Side-chain changes in a minibinder against a cupin domain protein

The target was a cupin domain protein from Gammaproteobacteria.

Target sequence: MKRGLSALGLCITCSLGFYAQASEEPAQQVYRGADQKHFQGPSDLFTGEVNVEMLFPENDVAHYSAAYVTFAAGARTAWHQHPAGQHMIVTSGVALTGTRDGKVIRFAKGDSVWCPPGIDHWHGATPEAPMTHLVVTAAKQGPNVVWKEKVTDQQYLSQP

Starting binder sequence: MEYLAELEKDGNVFVLYQNDDGTFSVLAYDDDDPPDEVEVTPDPDDGYYTFEYKGKKYYLFAIA

Predicted structure:
Amino acid sequence: MKRGLSALGLCITCSLGFYAQASEEPAQQVYRGADQKHFQGPSDLFTGEVNVEMLFPENDVAHYSAAYVTFAAGARTAWHQHPAGQHMIVTSGVALTGTRDGKVIRFAKGDSVWCPPGIDHWHGATPEAPMTHLVVTAAKQGPNVVWKEKVTDQQYLSQP
Amino acid sequence: MEYLAELEKDGNVFVLYQNDDGTFSVLAYDDDDPPDEVEVTPDPDDGYYTFEYKGKKYYLFAIA
Repeated sequence: MKRGLSALGLCITCSLGFYAQASEEPAQQVYRGADQKHFQGPSDLFTGEVNVEMLFPENDVAHYSAAYVTFAAGARTAWHQHPAGQHMIVTSGVALTGTRDGKVIRFAKGDSVWCPPGIDHWHGATPEAPMTHLVVTAAKQGPNVVWKEKVTDQQYLSQP
Repeated sequence: MEYLAELEKDGNVFVLYQNDDGTFSVLAYDDDDPPDEVEVTPDPDDGYYTFEYKGKKYYLFAIA
């Protein structure tokens, strides 16, 4: 009689009890300027030509994002607010930012403005020259921007 | 679910959010009605979203 199956009932070795599986280690993340997405601000939310260059997204630890925003002369955003606030840092040219009370702040390369939560504002270039600023926008559970109506020429030209 | 941006226009409040499966949706709120869910056409650029509501075209922007 020949046995039809050599079922060596070898115990499945549970040699995995101390097996340390390599996990992904945290690493530095580089965002190359040449690889960043650019897009035009839509005319429903911007007046004039506006280009946005994404710099870095928010992550699970750092709850803020950044972009470079370049405004042609005379260009500006619609009225909007940032529920967790925004920093604006000029990298080229002169920026204007205005609030509903009619105040307009003029700030230049190397200057920065903090816009706190709940403040309707706009920002843009001067009528005469283009401007680029870096924006750093915080996020807390909920939208990081609330868009409203466009800024009229009269509101925009009401400079200090 | 992750909320990205909001737009107040034409008597509506539009709320853009990203679903857990990575798709995007808009909720359209007016008055006391429950919000309408609106299909979003993502622009190939990440910060730029379009949708139609009651015969009008709208744009939302995730960064200002």

All structures and effects on binding were computed predictions, presumably reasonable guesses, and none was measured.

1. Changing L to F at binder position 60 made predicted affinity much lower than that of the parent, the starting binder. L60 had only grazed the target's L45 and W147, and the new design could not be placed reliably on the target. The larger ring may have fitted poorly, but no dependable contacts were available to show this.

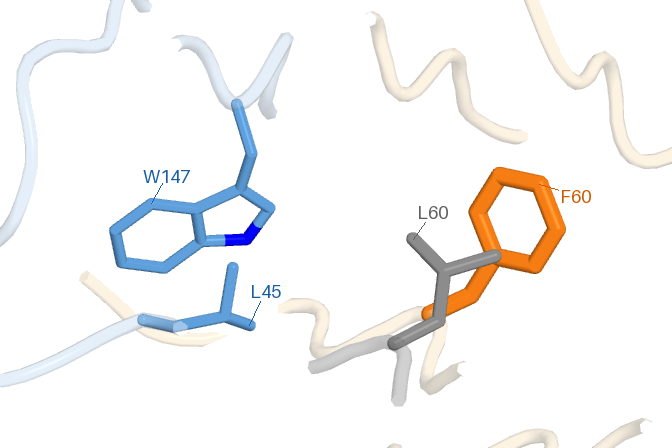
L to F at position 60 near target L45 and W147, with the old side chain gray, the new one orange and target residues blue. In every panel, a dashed line is a polar contact in that particular model; a bond that most other predictions lack is treated as absent in the text.

2. Three changes, P to V at position 42, Y to F at 59 and A to E at 62, were predicted to destabilize the complex severely. In the parent, binder P42 had no consistent target contact, Y59 lay against target P42 and D44, and A62 brushed target V145. No reliable binding arrangement emerged. Losing the tyrosine hydroxyl, placing a charge near valine or disturbing the binder's fold could each have contributed.

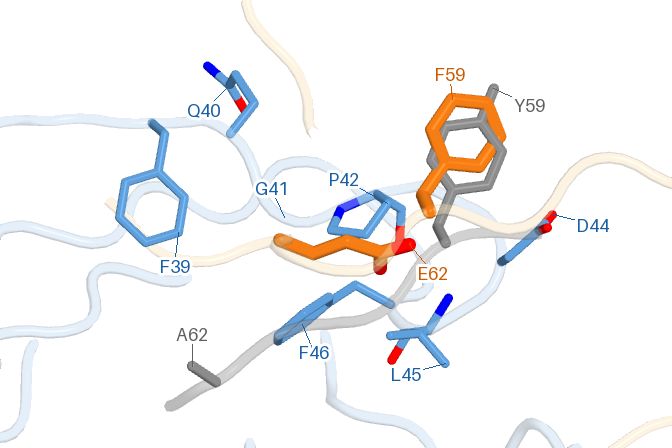
Y to F at position 59 and A to E at 62, laid onto the parent's pose, with target F39, P42, D44 and F46.

3. With E to H at position 8, predicted affinity was essentially unchanged, and the parent was kept. Both residues rested against target V146 and K148 and formed a backbone hydrogen bond with target W147. A negative charge therefore appeared dispensable when another side chain covered the same surface.

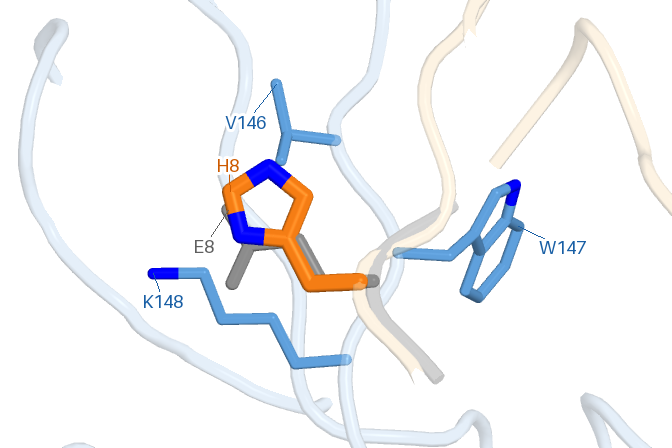
E to H at position 8, with target V146, W147 and K148.

4. Combining D to V at position 45, Y to R at 59 and F to H at 61 gave far lower predicted affinity. The parent's F61 had sat among target F39, P42, F46, V52 and W147, while its D45 met target F39 and its Y59 met target P42 and D44. The design's placement was uncertain. A polar histidine plausibly suited that hydrophobic pocket poorly, although its effect could not be separated from the others.

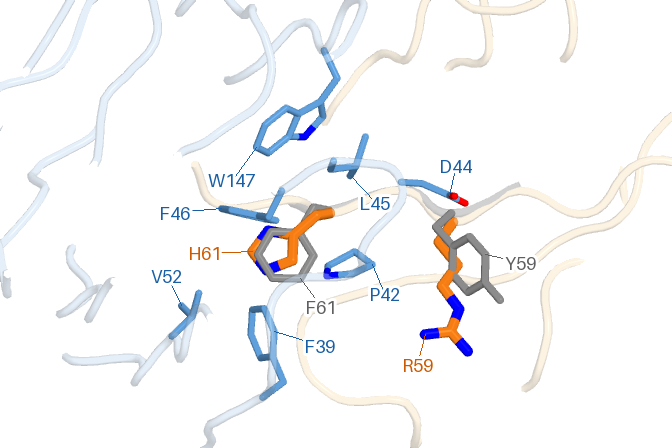
F to H at position 61 and Y to R at 59, with target F39, P42, D44, F46, V52 and W147.

5. K to R at position 9 was predicted to stabilize the complex, and this design became the parent. K9, in the binder's first strand, had formed a salt bridge with target D44. R9 instead hydrogen-bonded to the backbones of target D44 and K148. Arginine's multiple donors probably helped by linking two target segments distant in sequence.

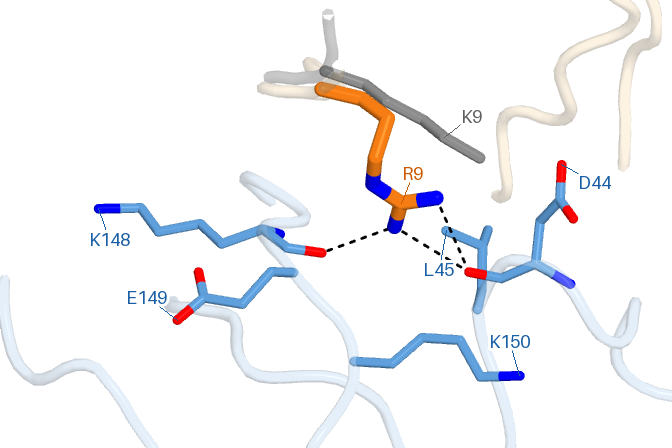
K to R at position 9, with target D44, L45, K148, E149 and K150.

6. E to S at position 6 left predicted affinity about level and was not adopted. Serine gave up the contacts with target P143 and V146 but retained the backbone hydrogen bonds to target V145 and W147. Binder I63 also lost contact with target F39. Position 6 seemed to contribute mainly through strand pairing, which needs no long side chain.

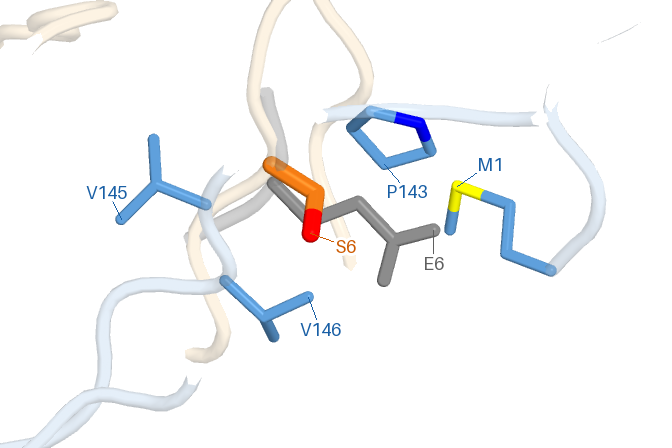
E to S at position 6, with target P143, V145 and V146.

7. Predicted affinity was much lower after A to W at position 5. Alanine had lightly touched target P143 and V145. Tryptophan made fuller contact with V145, while binder I63 parted from target F39. These contacts did not explain so large a penalty, though the indole may have been too bulky beside the paired strands.

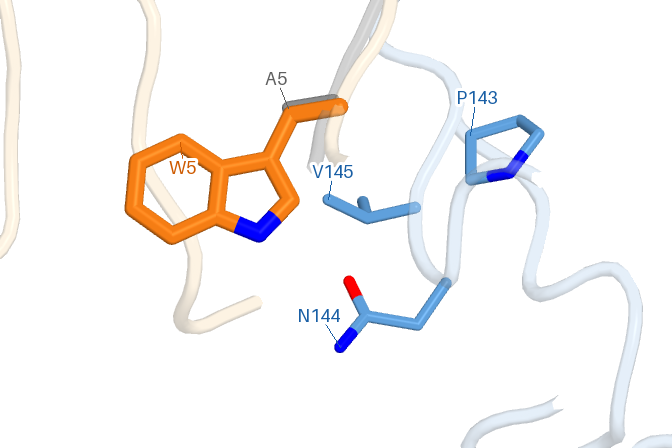
A to W at position 5, with target P143, N144 and V145.

8. E to A at position 8 was predicted to destabilize the complex. The backbone hydrogen bond to target W147 survived, but alanine no longer lay against target V146 and K148. Since histidine had been tolerated, the loss of side-chain reach was a likelier cause than the loss of charge.

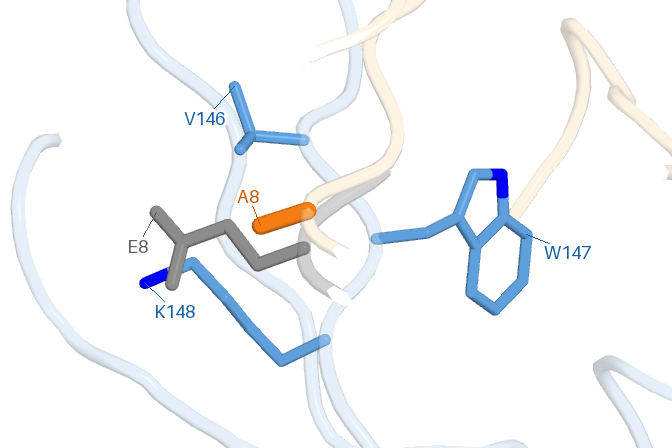
E to A at position 8, with target V146, W147 and K148.

9. D to E at position 46 gave higher predicted affinity and was carried forward. In this binder loop, aspartate had skimmed target F39, and glutamate skimmed both F39 and Q40. The extra methylene may have positioned the same charge more comfortably, but such faint contacts offered little explanation.

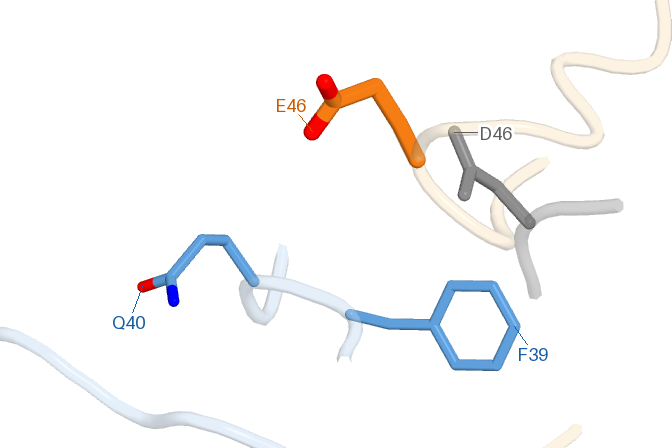
D to E at position 46, with the old binder laid onto the new pose beside target F39 and Q40.

10. Together, Y to S at position 3, L to M at 60 and F to Y at 61 lowered predicted affinity sharply. Y3 had rested on the target loop at G142 and P143, which serine hardly reached. M60 lost leucine's slight contact with target W147. Y61 stayed in the hydrophobic pocket, but both it and binder I63 lost target F39, while binder A64 gained target H80. Uncovering the loop and adding a hydroxyl to the pocket were both plausible costs, neither tested alone.

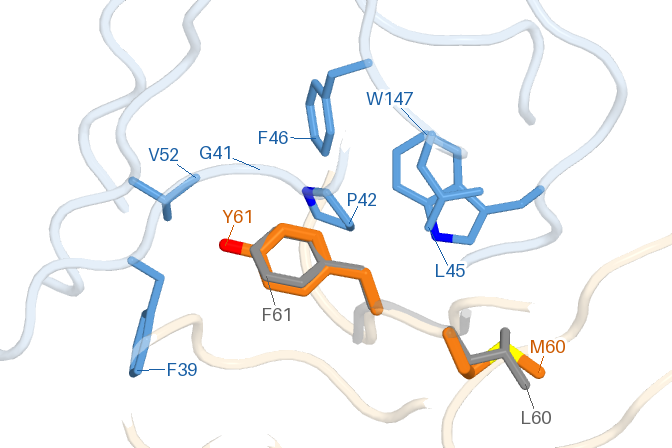
F to Y at position 61 and L to M at 60, with target F39, P42, L45, F46, V52 and W147.

11. A design with E to V at position 6, E to L at 8 and A to G at 62 had lower predicted affinity. V6 and L8 preserved the strand pairing and nonpolar contacts, but leucine could not form the salt bridge that E8 made with target K148 in this parent. G62, like alanine, only brushed target N144 and V145. Binder A64 gained target H80 and moved its backbone hydrogen bond from target Q86 to H123. The missing salt bridge or glycine's flexibility might have mattered.

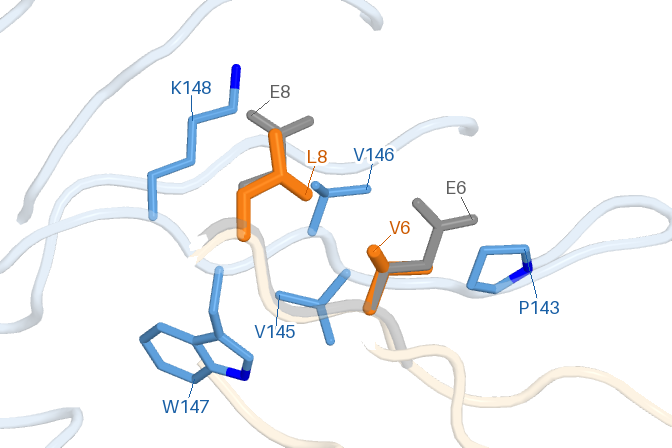
E to V at position 6 and E to L at 8, with target P143, V145, V146, W147 and K148.

12. L to V at position 7 was predicted to make the complex less stable. Both side chains contacted target W147, but the neighboring binder residue E8 lost its contact with target V146. The shorter, beta-branched valine may have altered how the strand sat against the target.

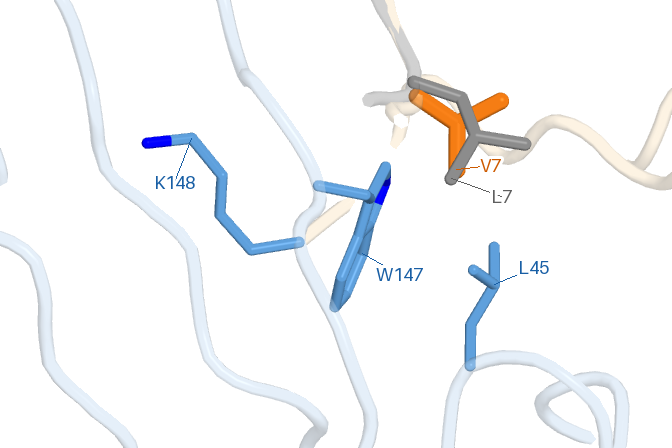
L to V at position 7, with target L45, W147 and K148.

13. A to I at position 5, E to Q at 6 and D to E at 45 jointly raised predicted affinity, and all three entered the parent. I5 settled against target V145, which alanine had hardly touched. Q6 kept glutamate's contacts, and E45 remained at the fringe near target F39. Binder A64 gained contact with target H80 and a backbone hydrogen bond to target H123, and binder E2 no longer lay near the like-charged target E58. Binder F61 lost its packing against target W147, as did I63 against target F39. A better hydrophobic fit at position 5 and less repulsion were reasonable explanations, but no change was isolated.

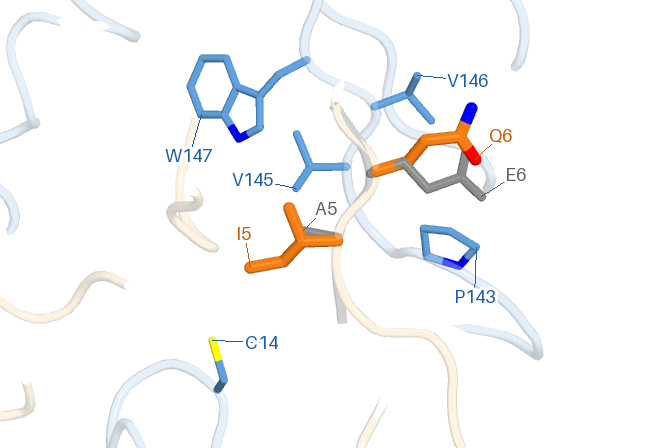
E to Q at position 6 and A to I at 5, with target P143, V145, V146 and W147.

14. E to W at position 8, P to Y at 44 and A to Q at 64 were predicted to destabilize the complex greatly. W8 still covered target V146 and K148 but lacked the salt bridge, and Y44 remained peripheral. Q64 hydrogen-bonded to target H82, whereas the A64 backbone had bonded to target H123. The binder also shifted on the target, suggesting that the added bulk did not fit the earlier arrangement.

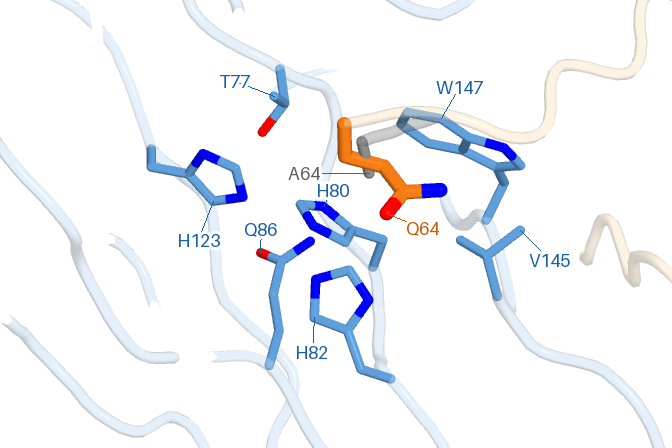
A to Q at position 64, with target H80, H82, H123 and W147.

15. After S to I at position 25, E to K at 46 and A to Q at 62, predicted affinity was about the same, and the parent stood. Position 25 made no lasting target contact, K46 grazed target F39 but no longer Q40, and Q62 lightly touched target N144 as well as V145. Unless opposing effects cancelled, the gain in design 9 had not depended on a negative charge.

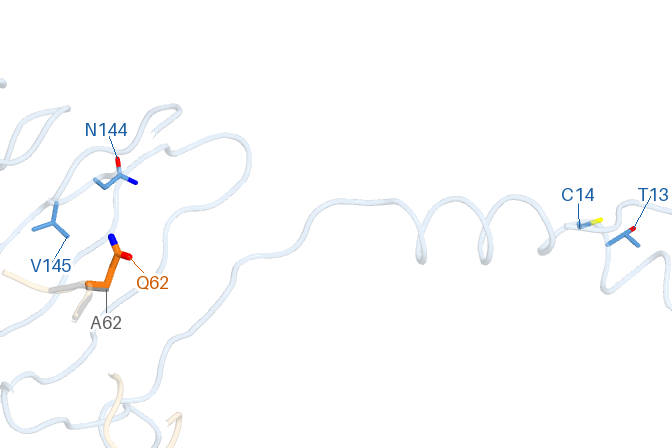
A to Q at position 62, with target T13, C14, N144 and V145.

16. E to A at position 8, applied to the current parent, lowered predicted affinity. Alanine kept the backbone bond to target W147 but lost the contacts with target V146 and K148, including the salt bridge. Binder Y3 also lost contact with target P143. As in design 8, a methyl group appeared too small here.

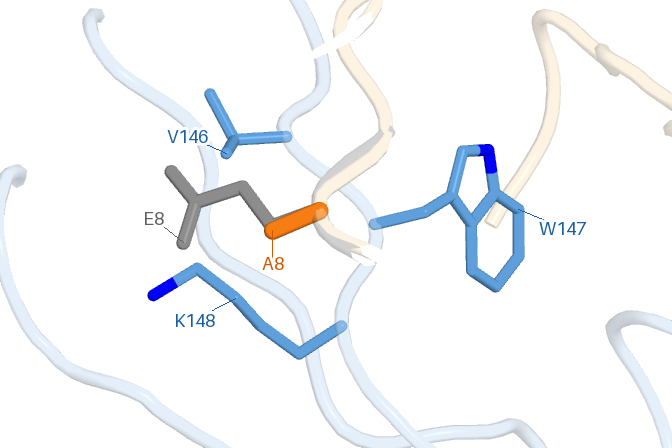
E to A at position 8, beside target V146, W147 and K148.

Design 13 was the best overall, with much higher predicted affinity than the starting binder. It carried A to I at position 5, E to Q at 6, K to R at 9, and D to E at both 45 and 46.

Final binder sequence: MEYLIQLERDGNVFVLYQNDDGTFSVLAYDDDDPPDEVEVTPDPEEGYYTFEYKGKKYYLFAIA

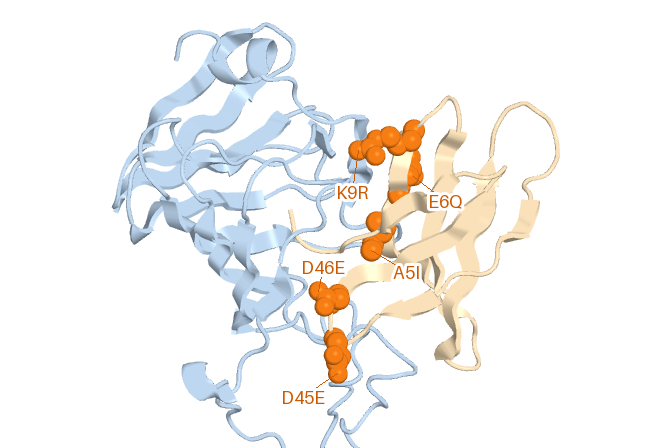
The final complex, with the target pale blue, the binder pale orange and side chains that differ from the start as orange spheres.

The predictions favored a binder whose first strand paired with target N144 to W147 through the backbone at positions 4, 6 and 8. Along that strand, the preferred design had tyrosine at 3 over target G142 and P143, a medium hydrophobic residue at 5 against target V145, and leucine at 7 against target W147. Position 6 was permissive, position 8 needed enough length to reach target V146 and K148, and arginine at 9 bridged two target backbone segments. Beyond the strand, binder Y48 and Y59 covered target P42, F61 filled the hydrophobic pocket, I63 met target V52 and M54, and a small residue at 64 lay beside target H80.

The predictions disfavored tryptophan at binder position 5, valine at 7, alanine at 8 and phenylalanine at 60. Serine at 3, replacements for Y59, more polar rings at 61 and glutamine at 64 also warranted caution, although each was seen only alongside other changes.